# Reading a nanobody interface on a KTSC domain-containing protein

The surface this nanobody covers is mostly helical, with hydrophobic side chains lying among polar and charged ones and a loop along one edge. It belongs to a KTSC domain-containing protein from Sphingomonadaceae, and the sequence shown may be a single domain of that protein.

Target: MFDITSQAAIDTTAVHLKGRDGEFLYTTDGKPVQIVIYGPSSKQFSVIEARQTNRVLKRMNDNDGKHTAVAPEQRAAEQAEDLAELTVSFENLAYPPAGTLKGKELFQALYADSTLGFIPPQIIKAMKDWGNFKPGSTGN

Starting nanobody: QVQLQESGGGLVQPGGSLRLSCAASGDIFGIILSGWYRQSPGKQRELVATIFNNRFELHVYSVKGRFTISRENAKNAWYLQMNSLKPEDTGVYYCHALALFEPSSWGQGTQVTVSS

A model of the two together, with the target as the first chain:
């Protein structure tokens, strides 16, 4: 008899970021550079599911039910907005170009920065893997 | 990336029926829309029917009551039952999937021809 509750997920996990060379990032004193995110079991994730669905439907409704291509810059801006809503915190991670921005505005600025385009795919991959959202799954 | 394969198209007389099938494979986790579009000659691809998050159905007004969409999760497949077909339903039918943070995925299309 297998108790299925042993497989229950938690709502958040920390993603240990890799740099552009694919190597894990650390501070000079050896702390992991991380972004903490909401996962598939969270309410925040379900809101983003609905939002992405609604964007597709709204574009079709605004175009008489016809498919509407989305410009790359619009898609990138929408991705940055959605990832910001799914971000809990930056840990050991500074983004000086955002100046005094905090919270969602800070997160969105980082995700919208095309020179850091290697970061959003790491976050997206991590949030799609249920295995990352188990007790003790922080970092690697 | 989701890979999609349609089947079930063909030639049918007005008032007839067809059932289209879409089989999904690849990175199928995170699919939030599963549906069907069609494209008539000289027109843009337009929505026919879709299922939201495996729970809600949406149909374009012109096919409401005539077409039924369904999803079979065990087979990663969805279907379009098309009844009372009219000549204006003629076109190429594409299955469609949207996964979170991905662009739309499309099949190669299956021809439906309603001739009188």
């Amino acid at each position: 008899m297998f108790d299925i509750t042993s497989q229950a997920a938690i709502d958040t996990t920390a993603v240990h970021l890799k740099g552009r060379d694919g190597e894990f990032l650390y501070t000079t004193d050896g702390k992991p550079v991380q972004i903490v995110i909401y996962g598939p079991s969270s309410k925040q994730f379900s809101v983003i599911e609905a939002r992405q669905t609604n964007r597709v439907l709204k574009r079709m409704n605004d175009n008489d039910g016809k498919h509407t291509a989305v410009a790359p810059e619009q898609r990138a801006a929408e991705q940055a907005e959605d990832l910001a809503e799914l971000t809990v915190s930056f840990e050991n991670l500074a983004y000086p170009p955002a100046g005094t921005l905090k919270g969602k505005e800070l997160f969105q600025a980082l995700y919208a920065d095309s020179t850091l385009g290697f970061i959003p795919p790491q976050i997206i991959k991590a949030m799609k893997d249920w295995g990352n959202f188990k007790p003790g799954s922080t970092g690697n | 990336q989701v890979q999609l394969q349609e089947s079930g198209g063909g030639l049918v007389q007005p008032g007839g029926s067809l059932r289209l099938s879409c089989a999904a494979s690849g990175d199928i986790f995170g699919i939030i829309l599963s549906g069907w579009y069609r494209q008539s000659p000289g027109k843009q691809r337009e929505l026919v029917a879709t299922i939201f998050n495996n729970r809600f159905e949406l149909h374009v007004y012109s096919v409401k009551g005539r077409f039924t969409i369904s999803r079979e999760n065990a087979k990663n497949a969805w279907y379009l039952q098309m009844n009372s077909l009219k000549p204006e339903d003629t076109g190429v039918y594409y299955c469609h999937a949207l996964a979170l943070f991905e662009p739309s995925s499309w099949g190669q299309g299956t021809q439906v021809t309603v001739s009188s």

All structures and binding outcomes here are predictions, with no measured affinities behind them. Numbering runs sequentially along each chain and follows no antibody scheme.

The nanobody's three binding loops, CDR1 to CDR3, meet the target's helices, while its framework lies against the target's loop around Gly65 and His67. Every mutation is in the nanobody. Each design is made from the running best and compared with it, beginning with the starting sequence.

## 1. Phe101His

What happens when histidine replaces phenylalanine at this CDR3 position?

Predicted affinity falls sharply, and the starting sequence remains the running best. Phe101 nestles among the target's Leu83, Leu86, Ile124 and Met127, with Gln79 and Asp82 alongside, and its backbone hydrogen-bonds to the target's Gln52. With histidine, the binder cannot be placed reliably. A smaller, more polar ring probably suits this largely hydrophobic pocket poorly.

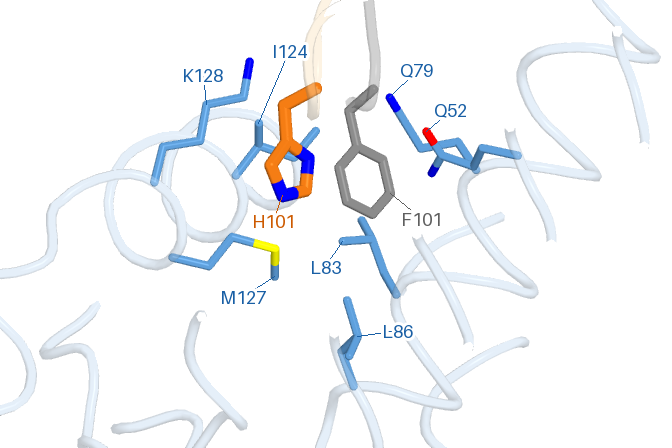
Phe101His laid onto the earlier pose near the target's Leu83, Leu86, Ile124 and Met127, with the old side chain gray, the new one orange and target residues blue. Throughout, dashed lines are the polar contacts of just the one model drawn; the text follows the consensus of the predictions, so the two can differ.

## 2. Leu58Val

How does a shorter hydrophobic side chain fare here in CDR2?

Computed binding is essentially unchanged, so the mutation is not kept. Leu58 only grazes the target's Leu57, and valine makes no consistent contact. There seems to be little to lose at this fringe.

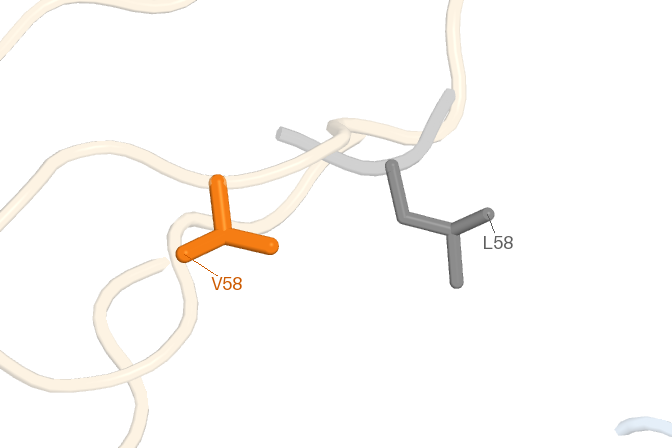
Leu58Val, with the old binder laid onto the new pose and no target residue close enough to draw.

## 3. Ile32Val/Asn53Leu

What comes of pairing a CDR1 mutation with one in CDR2?

Predicted affinity stays about level, and neither is carried forward. Ile32 rests against the target's Glu49, Gln52 and Thr53, whereas valine keeps only Glu49. Leucine at 53 loses asparagine's faint contact with the target's Thr53. Meanwhile, the binder's Leu33 shifts from the target's Val56 to Leu57, and its Pro103 meets the target's Arg75. Losses and gains may offset each other, but the two mutations cannot be judged separately.

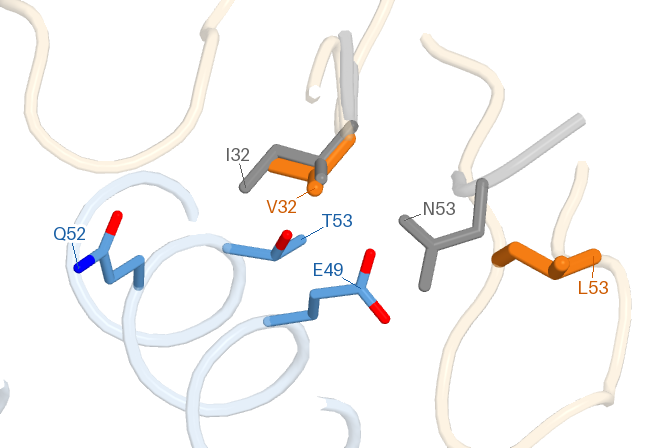
Ile32Val/Asn53Leu near the target's Glu49, Gln52 and Thr53.

## 4. Asn53Gln/Phe101Ile

How does the binder respond to a longer amide in CDR2 and a branched side chain in CDR3?

The pair is predicted to impair binding severely and is discarded. No dependable binding position emerges. Asn53 only brushes the target's Thr53, while Phe101 fills the pocket, so losing the ring is the likelier cause, though this design does not isolate it.

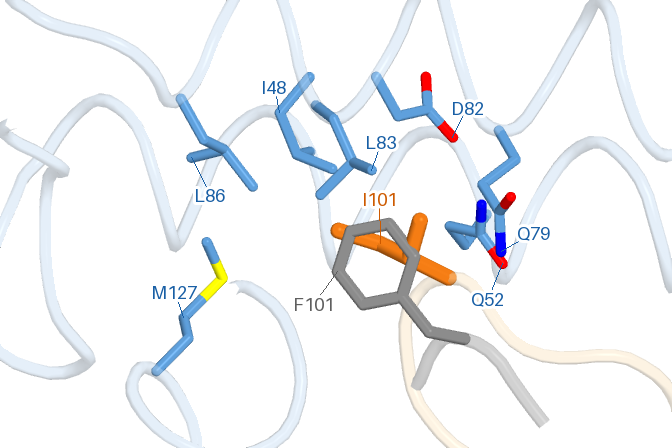
Phe101Ile among the target's Ile48, Leu83, Leu86 and Met127.

## 5. Phe101Met

What does a flexible, sulfur-containing side chain do at 101?

Predicted affinity is lower, though the drop is smaller than with histidine. The model again cannot settle on a placement, and phenylalanine stays. Methionine's length and hydrophobicity may partly suit the target's Leu83, Leu86 and Ile124, but it lacks the broad, rigid face of a ring.

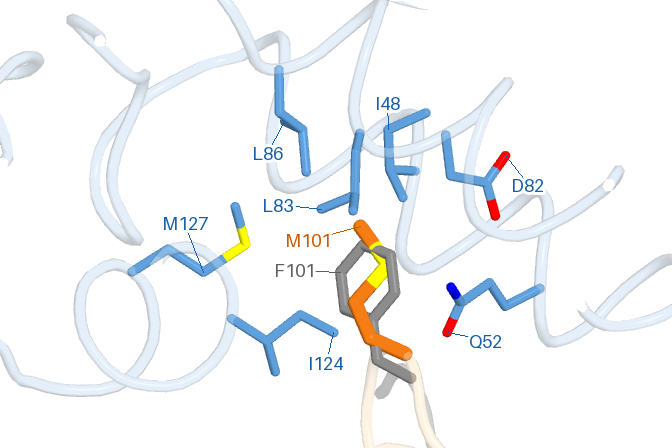
Phe101Met near the target's Leu83, Leu86, Ile124 and Met127.

## 6. Leu58Asn/Phe101Asn

What follows from placing asparagine in both CDR2 and CDR3?

Computed binding goes down steeply, leaving the running best as it is. The modelled complex is too uncertain to reveal new contacts. Leu58 has only a marginal contact with the target's Leu57, so suspicion falls mainly on position 101, where a small polar amide would sit poorly among hydrophobic neighbors.

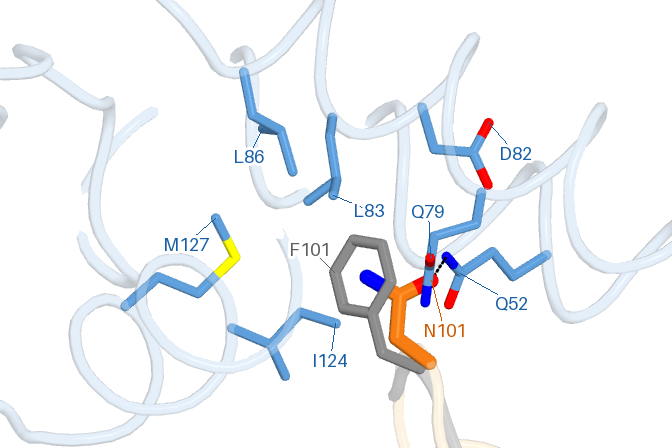
Phe101Asn near the target's Gln79, Leu83, Leu86 and Met127.

## 7. Leu100Ile

What is the effect of swapping this CDR3 leucine for its isomer?

Predicted affinity rises, and this design becomes the running best. Like leucine, isoleucine lies against the target's Phe45 and Glu49 and keeps a backbone hydrogen bond to its Lys128. Both this residue and the binder's Ile32 lose touch with the target's Gln52. The contacts alone do not explain the gain. Branching closer to the backbone may fit better or steady the loop beside Phe101.

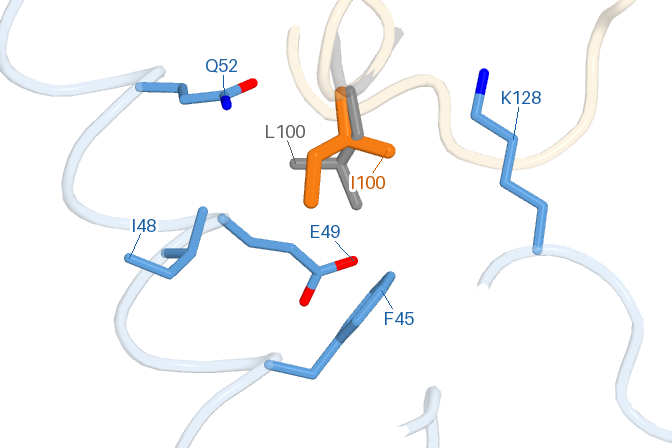
Leu100Ile beside the target's Phe45, Ile48, Glu49, Gln52 and Lys128.

## 8. Phe101Gly

With Ile100 in place, what happens if its neighbor has no side chain?

This design is far inferior by the score and is set aside. In the running best, Phe101 touches the target's Ile48 as well as its earlier partners. Glycine yields no trustworthy model of the complex, probably because it empties the pocket and loosens CDR3.

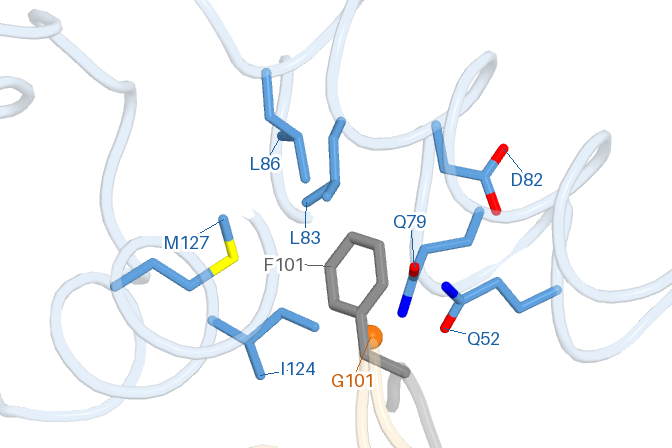
Phe101Gly near the target's Leu83, Leu86, Ile124 and Met127.

## 9. Asp27Glu

How does lengthening an acidic CDR1 side chain affect the prediction?

Predicted affinity holds about steady, and aspartate is retained. Asp27 forms a salt bridge with the target's Lys128, while glutamate finds no lasting partner. The bridge apparently contributes little, as is common for charge pairs exposed to water.

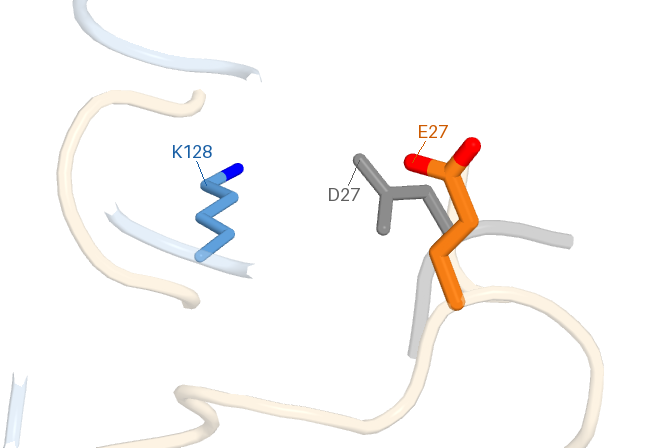
Asp27Glu and the target's Lys128.

## 10. Ile32Leu

What results from exchanging isoleucine for leucine in CDR1?

Computed binding goes up substantially, making this the running best, with both Leu32 and Ile100. Ile32 touches the target's Glu49 and Thr53, and leucine touches only Glu49. The binder's Leu33 gains the target's Leu57, while its Tyr37 loses the target's Met60.

These contacts do not account for so large a gain. Design 3, with valine here, also keeps only Glu49 and brings Leu33 to Leu57, yet shows no net benefit. Leucine's particular shape may let CDR1 sit more comfortably.

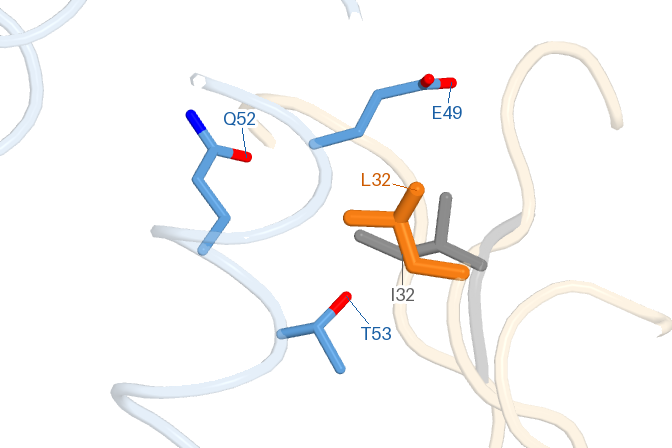
Ile32Leu beside the target's Glu49, Gln52 and Thr53.

## 11. Leu98Ile

How does an isomer swap play out near the start of CDR3?

Predicted affinity is lower, so Leu98 stays. Either side chain touches the target's Val56, but contacts change elsewhere. The binder's Leu32 gains the target's Gln52, while Leu33 loses the target's Leu57. In the framework, Gln44 parts from the target's Lys66, and Arg45 loses its backbone hydrogen bond to the target's His67. Isoleucine may nudge the binder enough to loosen that edge.

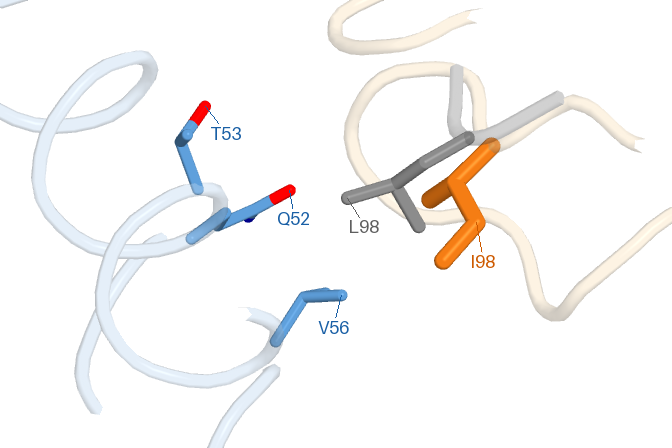
Leu98Ile near the target's Gln52, Thr53 and Val56.

## 12. Leu98Met

What about an unbranched side chain at the same position?

Methionine is predicted to impair binding and is not adopted. It keeps leucine's contact with the target's Val56 and also reaches Gln52. That extra contact leaves the decline unexplained, although a flexible, nonpolar side chain may gain little from meeting a polar amide.

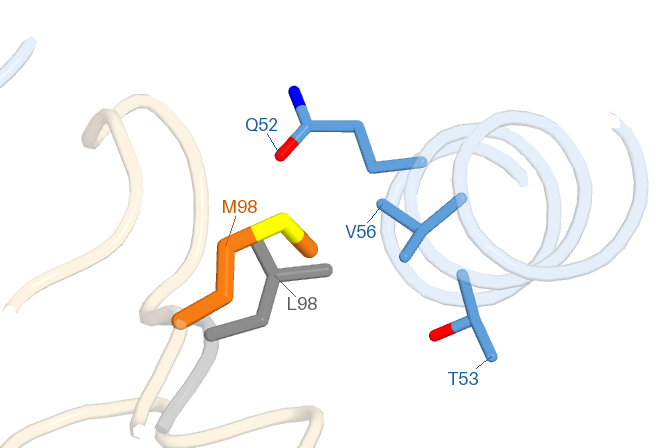
Leu98Met near the target's Gln52, Thr53 and Val56.

## 13. Phe52Leu

What happens when an aliphatic side chain replaces this CDR2 ring?

The two designs are comparable by the score, and the running best stands. By now the binder's Phe52 only skims the target's Thr53. Leucine settles against both Thr53 and the target's Leu57 with no evident benefit, suggesting that this position needs no ring and gains little from added packing.

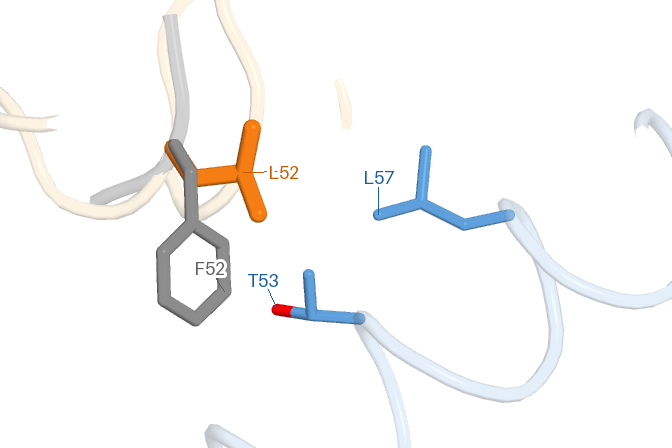
Phe52Leu beside the target's Thr53 and Leu57.

## 14. Phe101Ala

In the binder carrying Leu32 and Ile100, how does a methyl group fare at 101?

Predicted affinity falls a long way, and phenylalanine is kept. The binder's position again becomes uncertain. Alanine is nonpolar but presumably much too short to span the pocket formed by the target's Ile48, Leu83, Leu86, Ile124 and Met127.

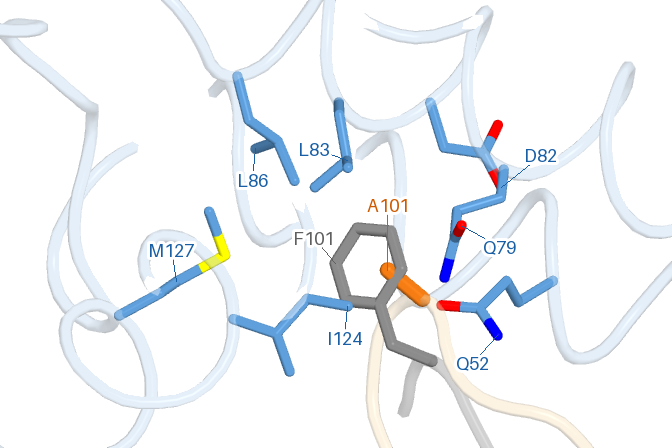
Phe101Ala near the target's Leu83, Leu86, Ile124 and Met127.

## 15. Pro103Ala

What is the consequence of replacing the proline in CDR3?

Computed binding goes down, so the mutation is dropped. Pro103 leans on the target's Arg75, which alanine scarcely reaches, and Ile100 loses its backbone hydrogen bond to the target's Lys128. New contacts from the binder's Tyr37 and Leu58 to the target's Met60 and Leu57, respectively, do not compensate. Proline's rigid ring may help hold CDR3 in shape.

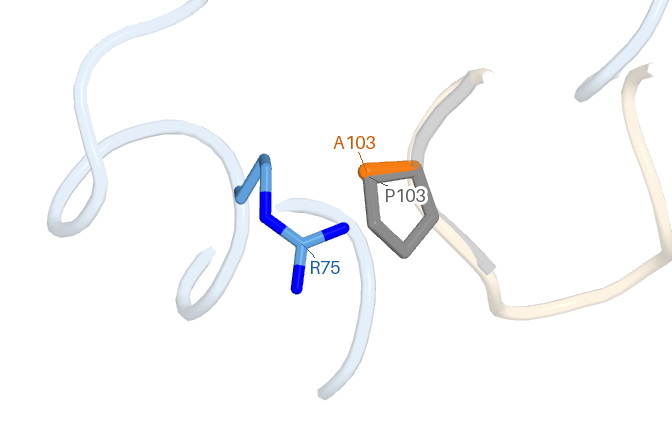
Pro103Ala and the target's Arg75.

## 16. Ser104Arg

How does a long, positively charged side chain do late in CDR3?

The arginine design is inferior by the score, and serine remains. Ser104 makes only glancing contact with the target's His67. Arginine hydrogen-bonds to that histidine and reaches the target's Val56, but the binder's Leu33 loses the target's Leu57. Accommodating a bulky charge may cost more than the new contacts return.

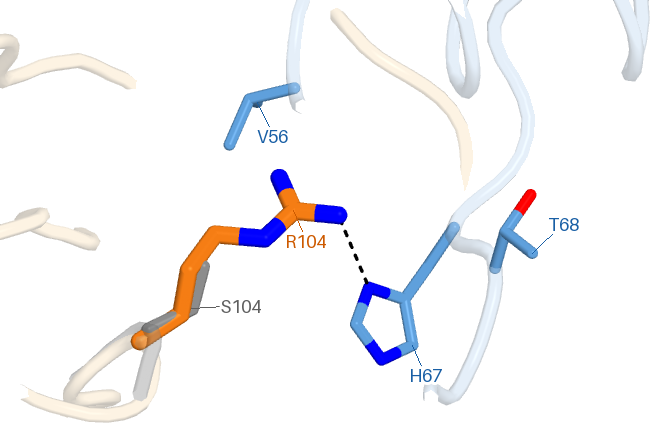
Arginine in place of Ser104 near the target's Val56, His67 and Thr68.

## 17. Phe52Thr/Leu98Lys

What comes of combining threonine in CDR2 with lysine in CDR3?

Predicted affinity is higher, and both mutations join the running best. Thr52, like the phenylalanine before it, only grazes the target's Thr53. Lys98 keeps the contact with the target's Val56 and adds a hydrogen bond to its Gln52, although Ile100 loses its backbone bond to the target's Lys128.

Lysine offers a hydrocarbon stem for the valine and a hydrogen-bond donor for the glutamine, a combination that leucine, isoleucine and methionine lack. This could explain the gain, but neither mutation is tried alone, so the credit belongs to the pair.

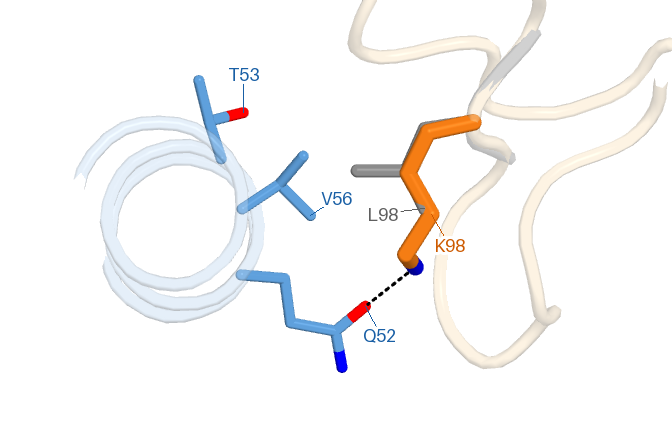
Leu98Lys near the target's Gln52, Thr53 and Val56.

## What the predictions favor

The best design overall carries Ile32Leu/Phe52Thr/Leu98Lys/Leu100Ile. Its predicted affinity is much higher than that of the starting nanobody, and its interface is modelled with confidence.

Final nanobody: QVQLQESGGGLVQPGGSLRLSCAASGDIFGILLSGWYRQSPGKQRELVATITNNRFELHVYSVKGRFTISRENAKNAWYLQMNSLKPEDTGVYYCHAKAIFEPSSWGQGTQVTVSS

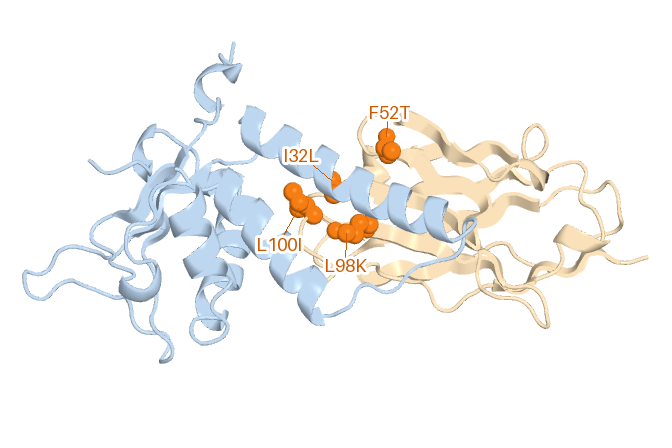
The whole final complex, with the target pale blue, the binder pale orange and the side chains that differ from the start shown as orange spheres.

Above all, the predictions favor phenylalanine at binder position 101, filling the pocket lined by the target's Ile48, Leu83, Leu86, Ile124 and Met127. Every replacement tried lowers computed binding, methionine least. Around this anchor they prefer isoleucine at 100, against the target's Phe45 and Glu49, and proline at 103. Along the same helix they favor leucine at 32, beside the target's Glu49, and lysine at 98, bridging its Gln52 and Val56, when paired with threonine at 52.

Other contacts are present but never tested by mutation. The binder's Phe29 meets the target's Pro40, Phe45 and Lys128, and its Glu102 forms a salt bridge with that lysine. Its Leu33 covers the target's Thr53, Val56 and Leu57, while framework residues Tyr37, Gln44, Leu47 and Trp106 hold the edge from the target's Met60 to His67.

Binder positions 27, 52 and 58 appear tolerant of the conservative mutations tried. The predictions argue against small, polar or non-aromatic residues at 101, isoleucine or methionine at 98, alanine at 103 and arginine at 104. On this surface, they reward side chains of suitable shape and chemistry more reliably than they reward extra contacts.